# Side-chain changes in a nanobody designed against an Oceanotoga acetyltransferase

The site on this GNAT-family acetyltransferase from Oceanotoga poses a mixed chemical problem. Its strands, loops and helices place nonpolar side chains close to both acids and bases, so a binder must cover greasy surface without stranding polar groups away from water. Every complex described here was modeled, and all binding outcomes are predictions rather than measurements.

Target sequence: MKSLLKDIQICKKNYSDYIRYEIYHKKENARIGSISLKGILFINESLKKGYEFGYGINKDFWNKGIMTESVKLFSNDFFTNFKQYVLYAETLKGNIASQKVLRNNDFKIIYEKTLTYIWLKEKSF

Starting nanobody (VHH) sequence: QVQLVESGGGSVQAGGSLRLSCAASGSISSFQYLAWFRQAPGKGREGVAVIGRGTVYADAVKGRFTISQDNAKNTLYLQMNSLKPEDTAMYYCAAKDGGWWYSGPGFNEEDFYWGQGTQVTVSS

In silico complex, binder last:
């Protein structure tokens, strides 16, 4: 995988019941975060079959563009391997940083709940 | 497995106050999110307030309800002031483990541990 930030690498890990992408800082030789896929999530019967994902990164690495790039690399790999599926995410309304990451990766809000937004990304052609 | 037990529900006249408590069997300081949800008769369950990455309130309760936690007592609270008949519902305590998620999205109600609920009834 290529990275727009030369110090960051994403490694895919397959487990029996989920997939995780581990985010490494090359110079520190350390895992600084992860992206995980959770089963197939349907919001309602009219929505496309897809996966929900979540992510986290050590706060020392926040606001450096790392998570935005990591989600970009992850979503490209996802749509290569899961061509018929979409990606969902659910963010707390107060989590402005995560909302920016999703917007910068072309996710769109498709539903608003009392405390959260539901986001969708489909494969680009 | 975490167990959550709500208490403090009851009947009150409109304009009154109640304080709900939620006792946890595990350490509440380790959860990514701690929340209150409610479900009125014939309606879907909806989020009321959450502590996690910041604090968020549903618009319907903002300014009237306050969510808080006491880590030493391992308890989550919901202070409900200026209660209205539309606040009548079963109130549920909920908690999400910090497991795979550090600080990003992943607010998925399916992954929450849930209490049994405590009834709040507000009469006019």
């Amino acid at each position: 995988m290529k990275s727009l930030l030369k110090d960051i690498q994403i490694c895919k890990k397959n487990y029996s019941d989920y997939i995780r992408y581990e985010i490494y800082h090359k110079k520190e030789n350390a895992r600084i975060g992860s992206i995980s896929l959770k089963g197939i999530l349907f919001i309602n019967e009219s929505l496309k079959k897809g996966y929900e994902f979540g992510y986290g990164i050590n706060k020392d690495f926040w606001n450096k563009g790392i998570m935005t790039e990591s989600v970009k690399l992850f979503s490209n790999d996802f749509f290569t391997n899961f061509k018929q599926y979409v990606l969902y995410a659910e963010t707390l309304k107060g989590n402005i940083a995560s909302q920016k990451v999703l917007r910068n990766n072309d996710f769109k809000i498709i539903y608003e709940k009392t405390l959260t937004y539901i986001w969708l990304k489909e494969k680009s052609f | 497995q975490v167990q959550l037990v709500e208490s403090g529900g009851g009947s009150v006249q409109a304009g009154g106050s109640l304080r709900l408590s939620c006792a946890a069997s595990g350490s509440i300081s380790s959860f990514q999110y701690l929340a209150w949800f409610r479900q009125a008769p014939g309606k879907g369950r909806e989020g009321v307030a959450v502590i996690g990455r910041g604090t968020v309130y549903a618009d319907a309760v903002k300014g009237r309800f306050t969510i808080s936690q006491d880590n030493a007592k391992n308890t989550l609270y919901l202070q409900m002031n200026s209660l209205k008949p539309e606040d009548t519902a079963m109130y549920y305590c909920a908690a999400k483990d910090g497991g795979w998620w550090y600080s990003g999205p992943g607010f998925n109600e399916e992954d929450f541990y849930w209490g049994q609920g405590t009834q709040v009834t507000v009469s006019s």

Residues are numbered sequentially along each chain, not by an antibody scheme. Each variant was compared with the parent sequence, meaning the best design up to that point.

In the starting model, binder Y33 in CDR1, V50, V56 and A58 in CDR2, and framework residues E46 and G47 covered target L92, T114 and L115. CDR3 formed backbone hydrogen bonds with target Y55 and E90, and salt bridges with target K38 and K113.

## E110K

With E110K in place, predicted binding stayed level. Neither glutamate nor lysine at this CDR3 position made a steady target contact, which probably explains why reversing the charge mattered so little. Elsewhere, binder R53 lost its packing against target N95, and binder F107 its packing against target E90. The parent sequence was kept.

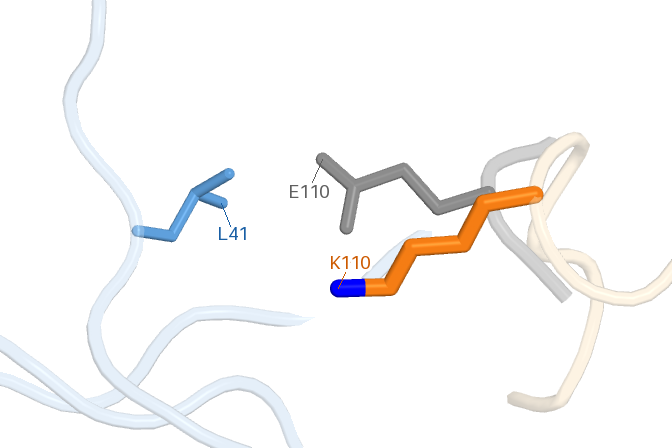
E110K is shown near target L41, with the old side chain in gray, the new one in orange and the target residue in blue. Here and below, any dashes link polar atoms that lie close in one sampled model; only those that persist from model to model count as bonds in the text.

## A58P

A58P was tried, and modeled binding dropped sharply. The CDR2 alanine had rested against target T114, whereas the variant could not be placed on the target reliably. Proline removes a backbone NH and restricts the chain, so it may have distorted this segment. The change was discarded.

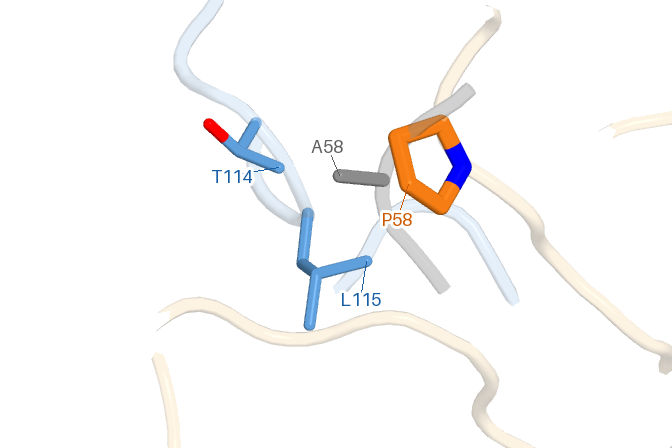
A58P is shown beside target T114 and L115.

## W100Y/G104D/F107L

The W100Y/G104D/F107L variant showed poorer predicted binding. In the parent's CDR3, W100 had grazed target R20 and G104 had shared a backbone hydrogen bond with target Y55. Binder F107 had bonded to the backbone of target E90 while lying against E90, L92 and T116. Leucine might cover that patch less fully, but the variant had no dependable binding geometry and no single change could be blamed. None was kept.

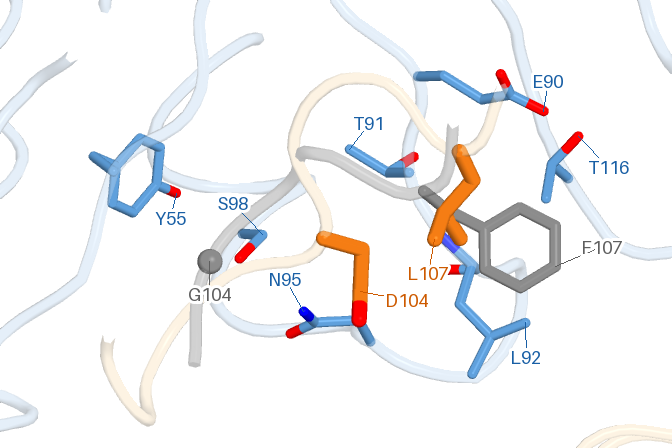
G104D and F107L are overlaid on the parent's pose, with target residues including Y55, E90, L92 and T116.

## R53Y/Y57L/D111G

The complex bearing R53Y/Y57L/D111G was likely looser than the parent's. In CDR2, tyrosine at 53 preserved the arginine's contact with target W62 but not with N95, and residue 57 only brushed target L115 before and after. In CDR3, D111G removed the salt bridge to target K38, and the backbone bond from binder G104 to target Y55 also disappeared. These polar losses were plausible causes, though neither was isolated. The parent sequence stood.

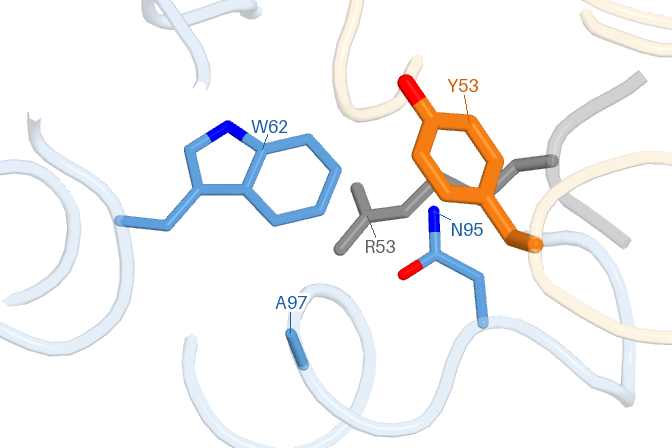
R53Y is shown with target W62, N95 and A97.

## W100F/Y102M/E110A

The CDR3 changes W100F/Y102M/E110A left the predicted hold on the target neither tighter nor looser. Binder residue 100 exchanged a glancing contact with target R20 for one with S34. Y102 had lain against target G56, whereas methionine only skimmed G56 and W62, and residue 110 remained unengaged. These positions appeared to tolerate such replacements in this pose, but the variant was not adopted.

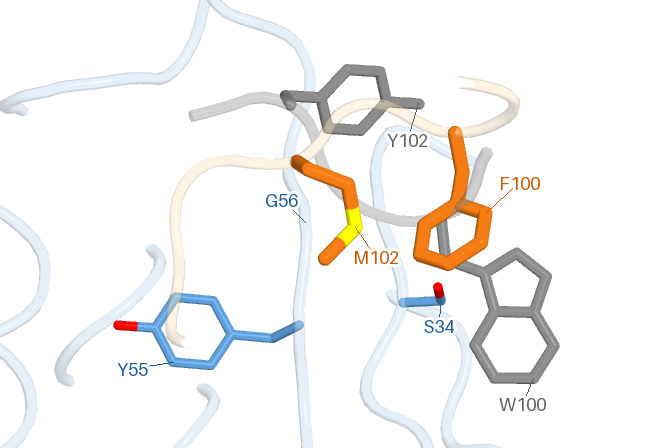
W100F and Y102M are shown near target S34, Y55 and G56, with the parent overlaid on the variant's pose.

## E110S

The E110S variant probably bound about as well as the parent sequence, which was retained. Serine, like glutamate, found no lasting partner on the target. Together with the lysine and alanine variants, this suggested that charge and size at binder position 110 mattered little in the starting pose.

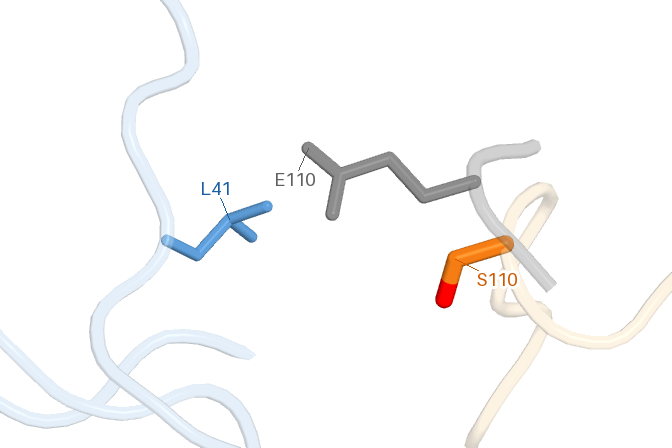
E110S is shown near target L41.

## G104T

With G104T in place, predicted binding fell. The CDR3 threonine kept the backbone hydrogen bond to target Y55 and added packing against it. However, binder E46 lost contact with target T114, binder R53 lost target N95, and binder D59 came close to the like-charged target E112. The local gain was apparently outweighed by these more distant costs, and glycine was kept.

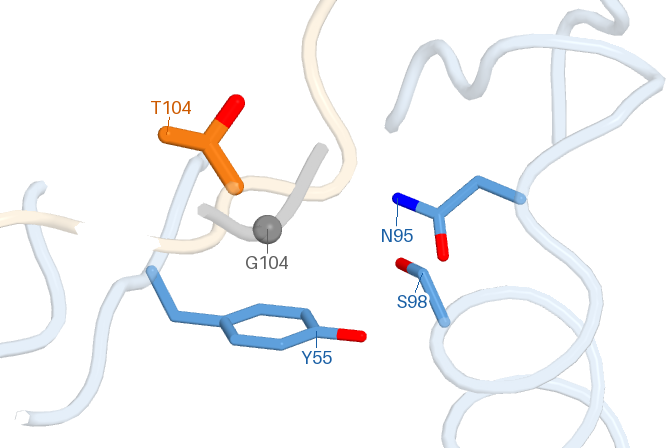
G104T is shown with target Y55, N95 and S98.

## R53S/V56Y/S103Y

R53S/V56Y/S103Y was tried, and modeled binding declined steeply, with no reliable complex emerging. In the parent's CDR2, R53 had contacted target W62 and N95, and V56 had sat against target L92 and L115. In CDR3, S103 had a backbone-mediated hydrogen bond with target N95. Two bulky rings may have crowded the interface while serine gave up the arginine's reach, but these effects were not separable. The variant was dropped.

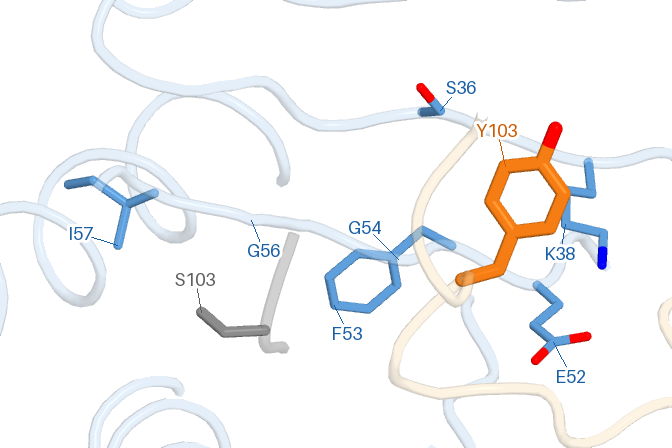
S103Y is overlaid on the parent's pose, among target residues including E52, F53, G54 and G56.

## Y102L/F107R/E109S

The Y102L/F107R/E109S variant showed much poorer predicted binding and could not be docked with confidence. Among these CDR3 residues, Y102 had contacted target G56, F107 had covered target E90, L92 and T116, and E109 had paired with target K113 despite lying near the acidic E90. Placing a charge against L92 and removing that salt bridge could both have been costly, although neither was tested alone. The parent sequence remained.

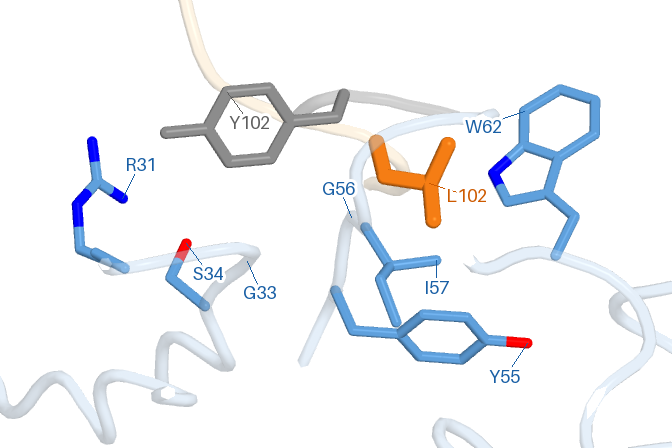
Y102L is overlaid on the parent's pose, near target residues including G33, Y55, G56 and W62.

## Y33Q/W100I/S103T

The complex bearing Y33Q/W100I/S103T was likely far looser than the parent's, and its geometry was unresolved. Binder Y33 had rested on target L92, W100 had lightly touched target R20, and S103 had hydrogen-bonded with target N95. Glutamine offers a leucine less nonpolar surface than tyrosine does, and the two β-branched residues may have reshaped CDR3. Either explanation was possible, and the changes were discarded.

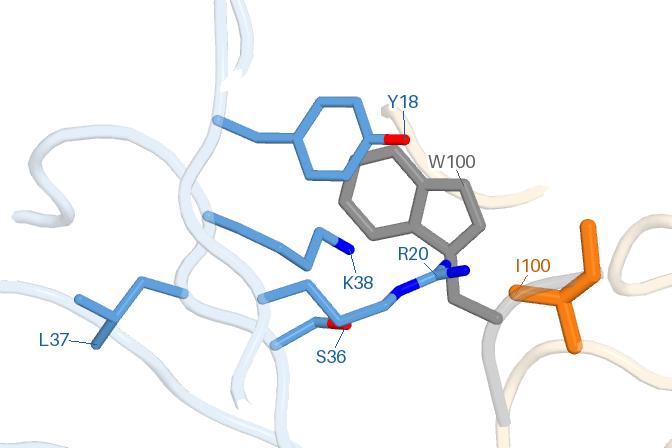
W100I is overlaid on the parent's pose, near target residues including Y18, R20 and S36.

## P105M/G106T/E110K

The CDR3 changes P105M/G106T/E110K made the predicted hold on the target much tighter, and the pose shifted. Binder P105 had contacted target Y55 and A89. Methionine instead lay against target Y55 and G56 and reached the helical residues M67, A97 and S98, while forming backbone-mediated hydrogen bonds with Y55, N95 and S98. Binder G106 had only grazed target E90, whereas threonine fitted against target G54 and Y55 and bonded to the Y55 backbone. Binder K110 now hydrogen-bonded to the backbone of target I40.

Elsewhere, binder W101 gained contacts with target R31, I32 and N58, while binder R53 lost target N95 and binder G104 gave up its bond to target Y55. Replacing proline freed a backbone NH and supplied a long, flexible nonpolar side chain, which plausibly let the loop pair with the target strand and reach the helices. E110K alone had been neutral, implying a need for at least one of the other changes, but individual contributions were unresolved. This variant became the parent sequence.

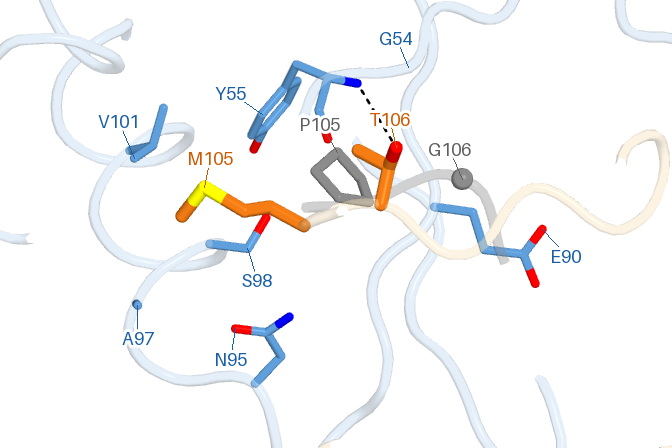
P105M and G106T are shown with target residues including G54, Y55, N95, A97 and S98.

## G104D

The G104D variant probably bound the target better than its parent. Glycine at this CDR3 position had been skimming target Y55 and G56, and aspartate extended that light contact to W62 and N95. Neighboring binder M105 gained packing against target W62. No salt bridge appeared, so the benefit may have come from subtle positioning of the loop. The earlier G104D variant had carried two other changes in the original loop, and so had not tested the same thing. G104D was carried forward.

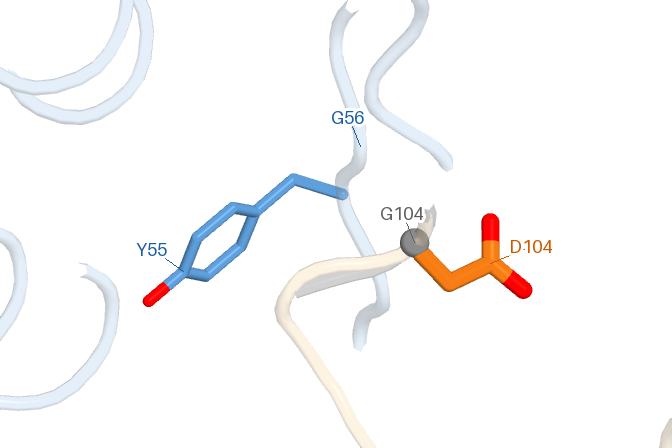
G104D is shown beside target Y55 and G56.

## D104P

With D104P in place, predicted binding fell sharply and the pose moved. Proline retained none of the aspartate's light contacts. Binder Y102, M105 and F107 also lost their packing against target G33, W62 and T91, respectively. Losses on both sides of the change suggested that the rigid ring disturbed the path of CDR3. Aspartate was kept.

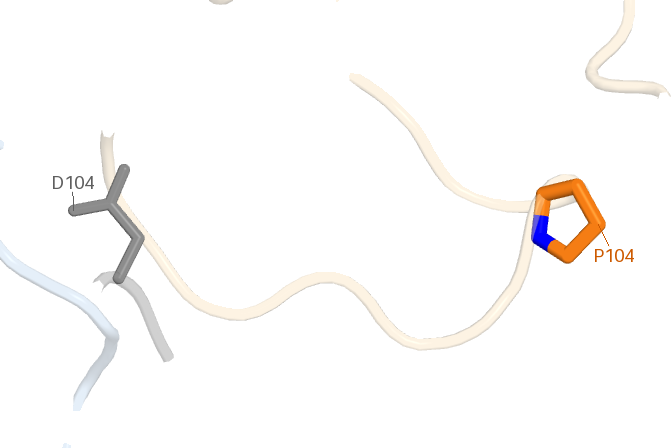
D104P is shown with the parent overlaid on the variant's pose, and with no target residue close enough to be drawn.

## Y33E/S103K/N108R

Y33E/S103K/N108R was tried, and modeled binding dropped heavily, leaving no trustworthy pose. Binder Y33 had covered target L92, and S103 now lay against target W62 with a backbone bond to I57. Binder N108 had contacted target K38 and hydrogen-bonded to E52. The variant introduced charges at two positions facing nonpolar side chains and an arginine near a lysine, any of which might have been unfavorable. It was not adopted.

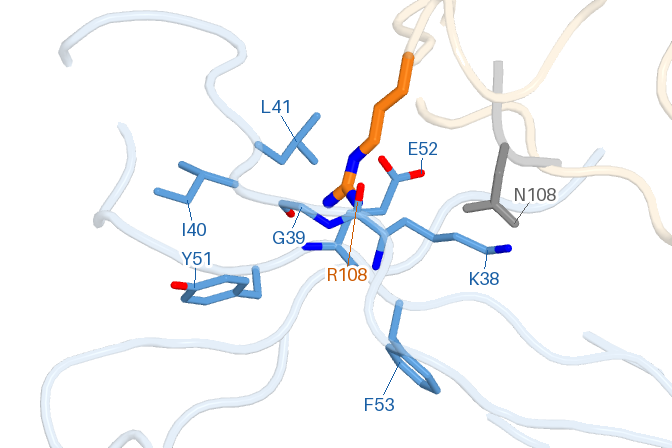
N108R is overlaid on the parent's pose, among target residues including K38, I40 and E52.

## W100Y

The W100Y variant showed far poorer predicted binding and no well-defined complex. The CDR3 tryptophan had made only a marginal contact with target N58, so the contacts did not explain the loss. It may have supported the remodeled loop, since phenylalanine had been tolerated in a variant of the original one. Tryptophan was retained.

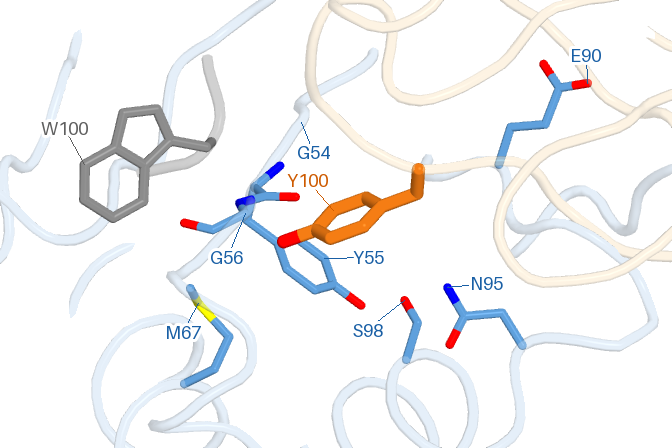
W100Y is overlaid on the parent's pose, with target residues including G54, Y55, G56 and M67.

## Final design

The best design overall carried G104D/P105M/G106T/E110K. It was predicted to bind far better than the starting nanobody, with a confidently modeled interface.

Final sequence: QVQLVESGGGSVQAGGSLRLSCAASGSISSFQYLAWFRQAPGKGREGVAVIGRGTVYADAVKGRFTISQDNAKNTLYLQMNSLKPEDTAMYYCAAKDGGWWYSDMTFNEKDFYWGQGTQVTVSS

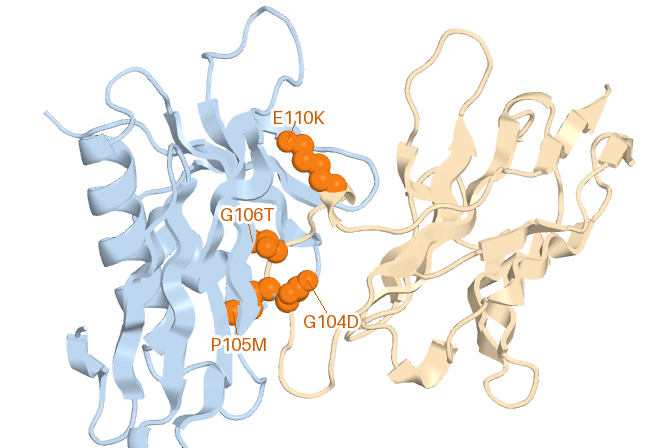
The whole final complex is shown with the target in pale blue, the binder in pale orange and the side chains that differ from the start as orange spheres.

## What the target wants from a binder

The predictions favored a CDR3 whose backbone paired with target Y55, I57 and E90. The best arrangement had a flexible nonpolar methionine at binder position 105, reaching target W62, M67 and A97, and a small hydrogen-bonding threonine at 106. Aspartate was preferred to glycine at 104 in that loop, and tryptophan to tyrosine at 100.

The favored designs also kept aromatic Y33 and F107 and compact V50 and V56 over target L92 and L115, with small A58 against target T114. Polar partners completed the interface: binder N108 and K110 met target E52, binder D111 met target K38, and binder E109 met target K113. The lysine at 110 found partners only after the loop was remodeled.

The predictions disfavored proline at binder positions 58 and 104, and threonine at 104 in the original loop. Less certainly, because the evidence came from combined changes, they argued against charged or polar replacements at 33 and 107, larger side chains at 56 and 103, and removal of the acids at 109 and 111.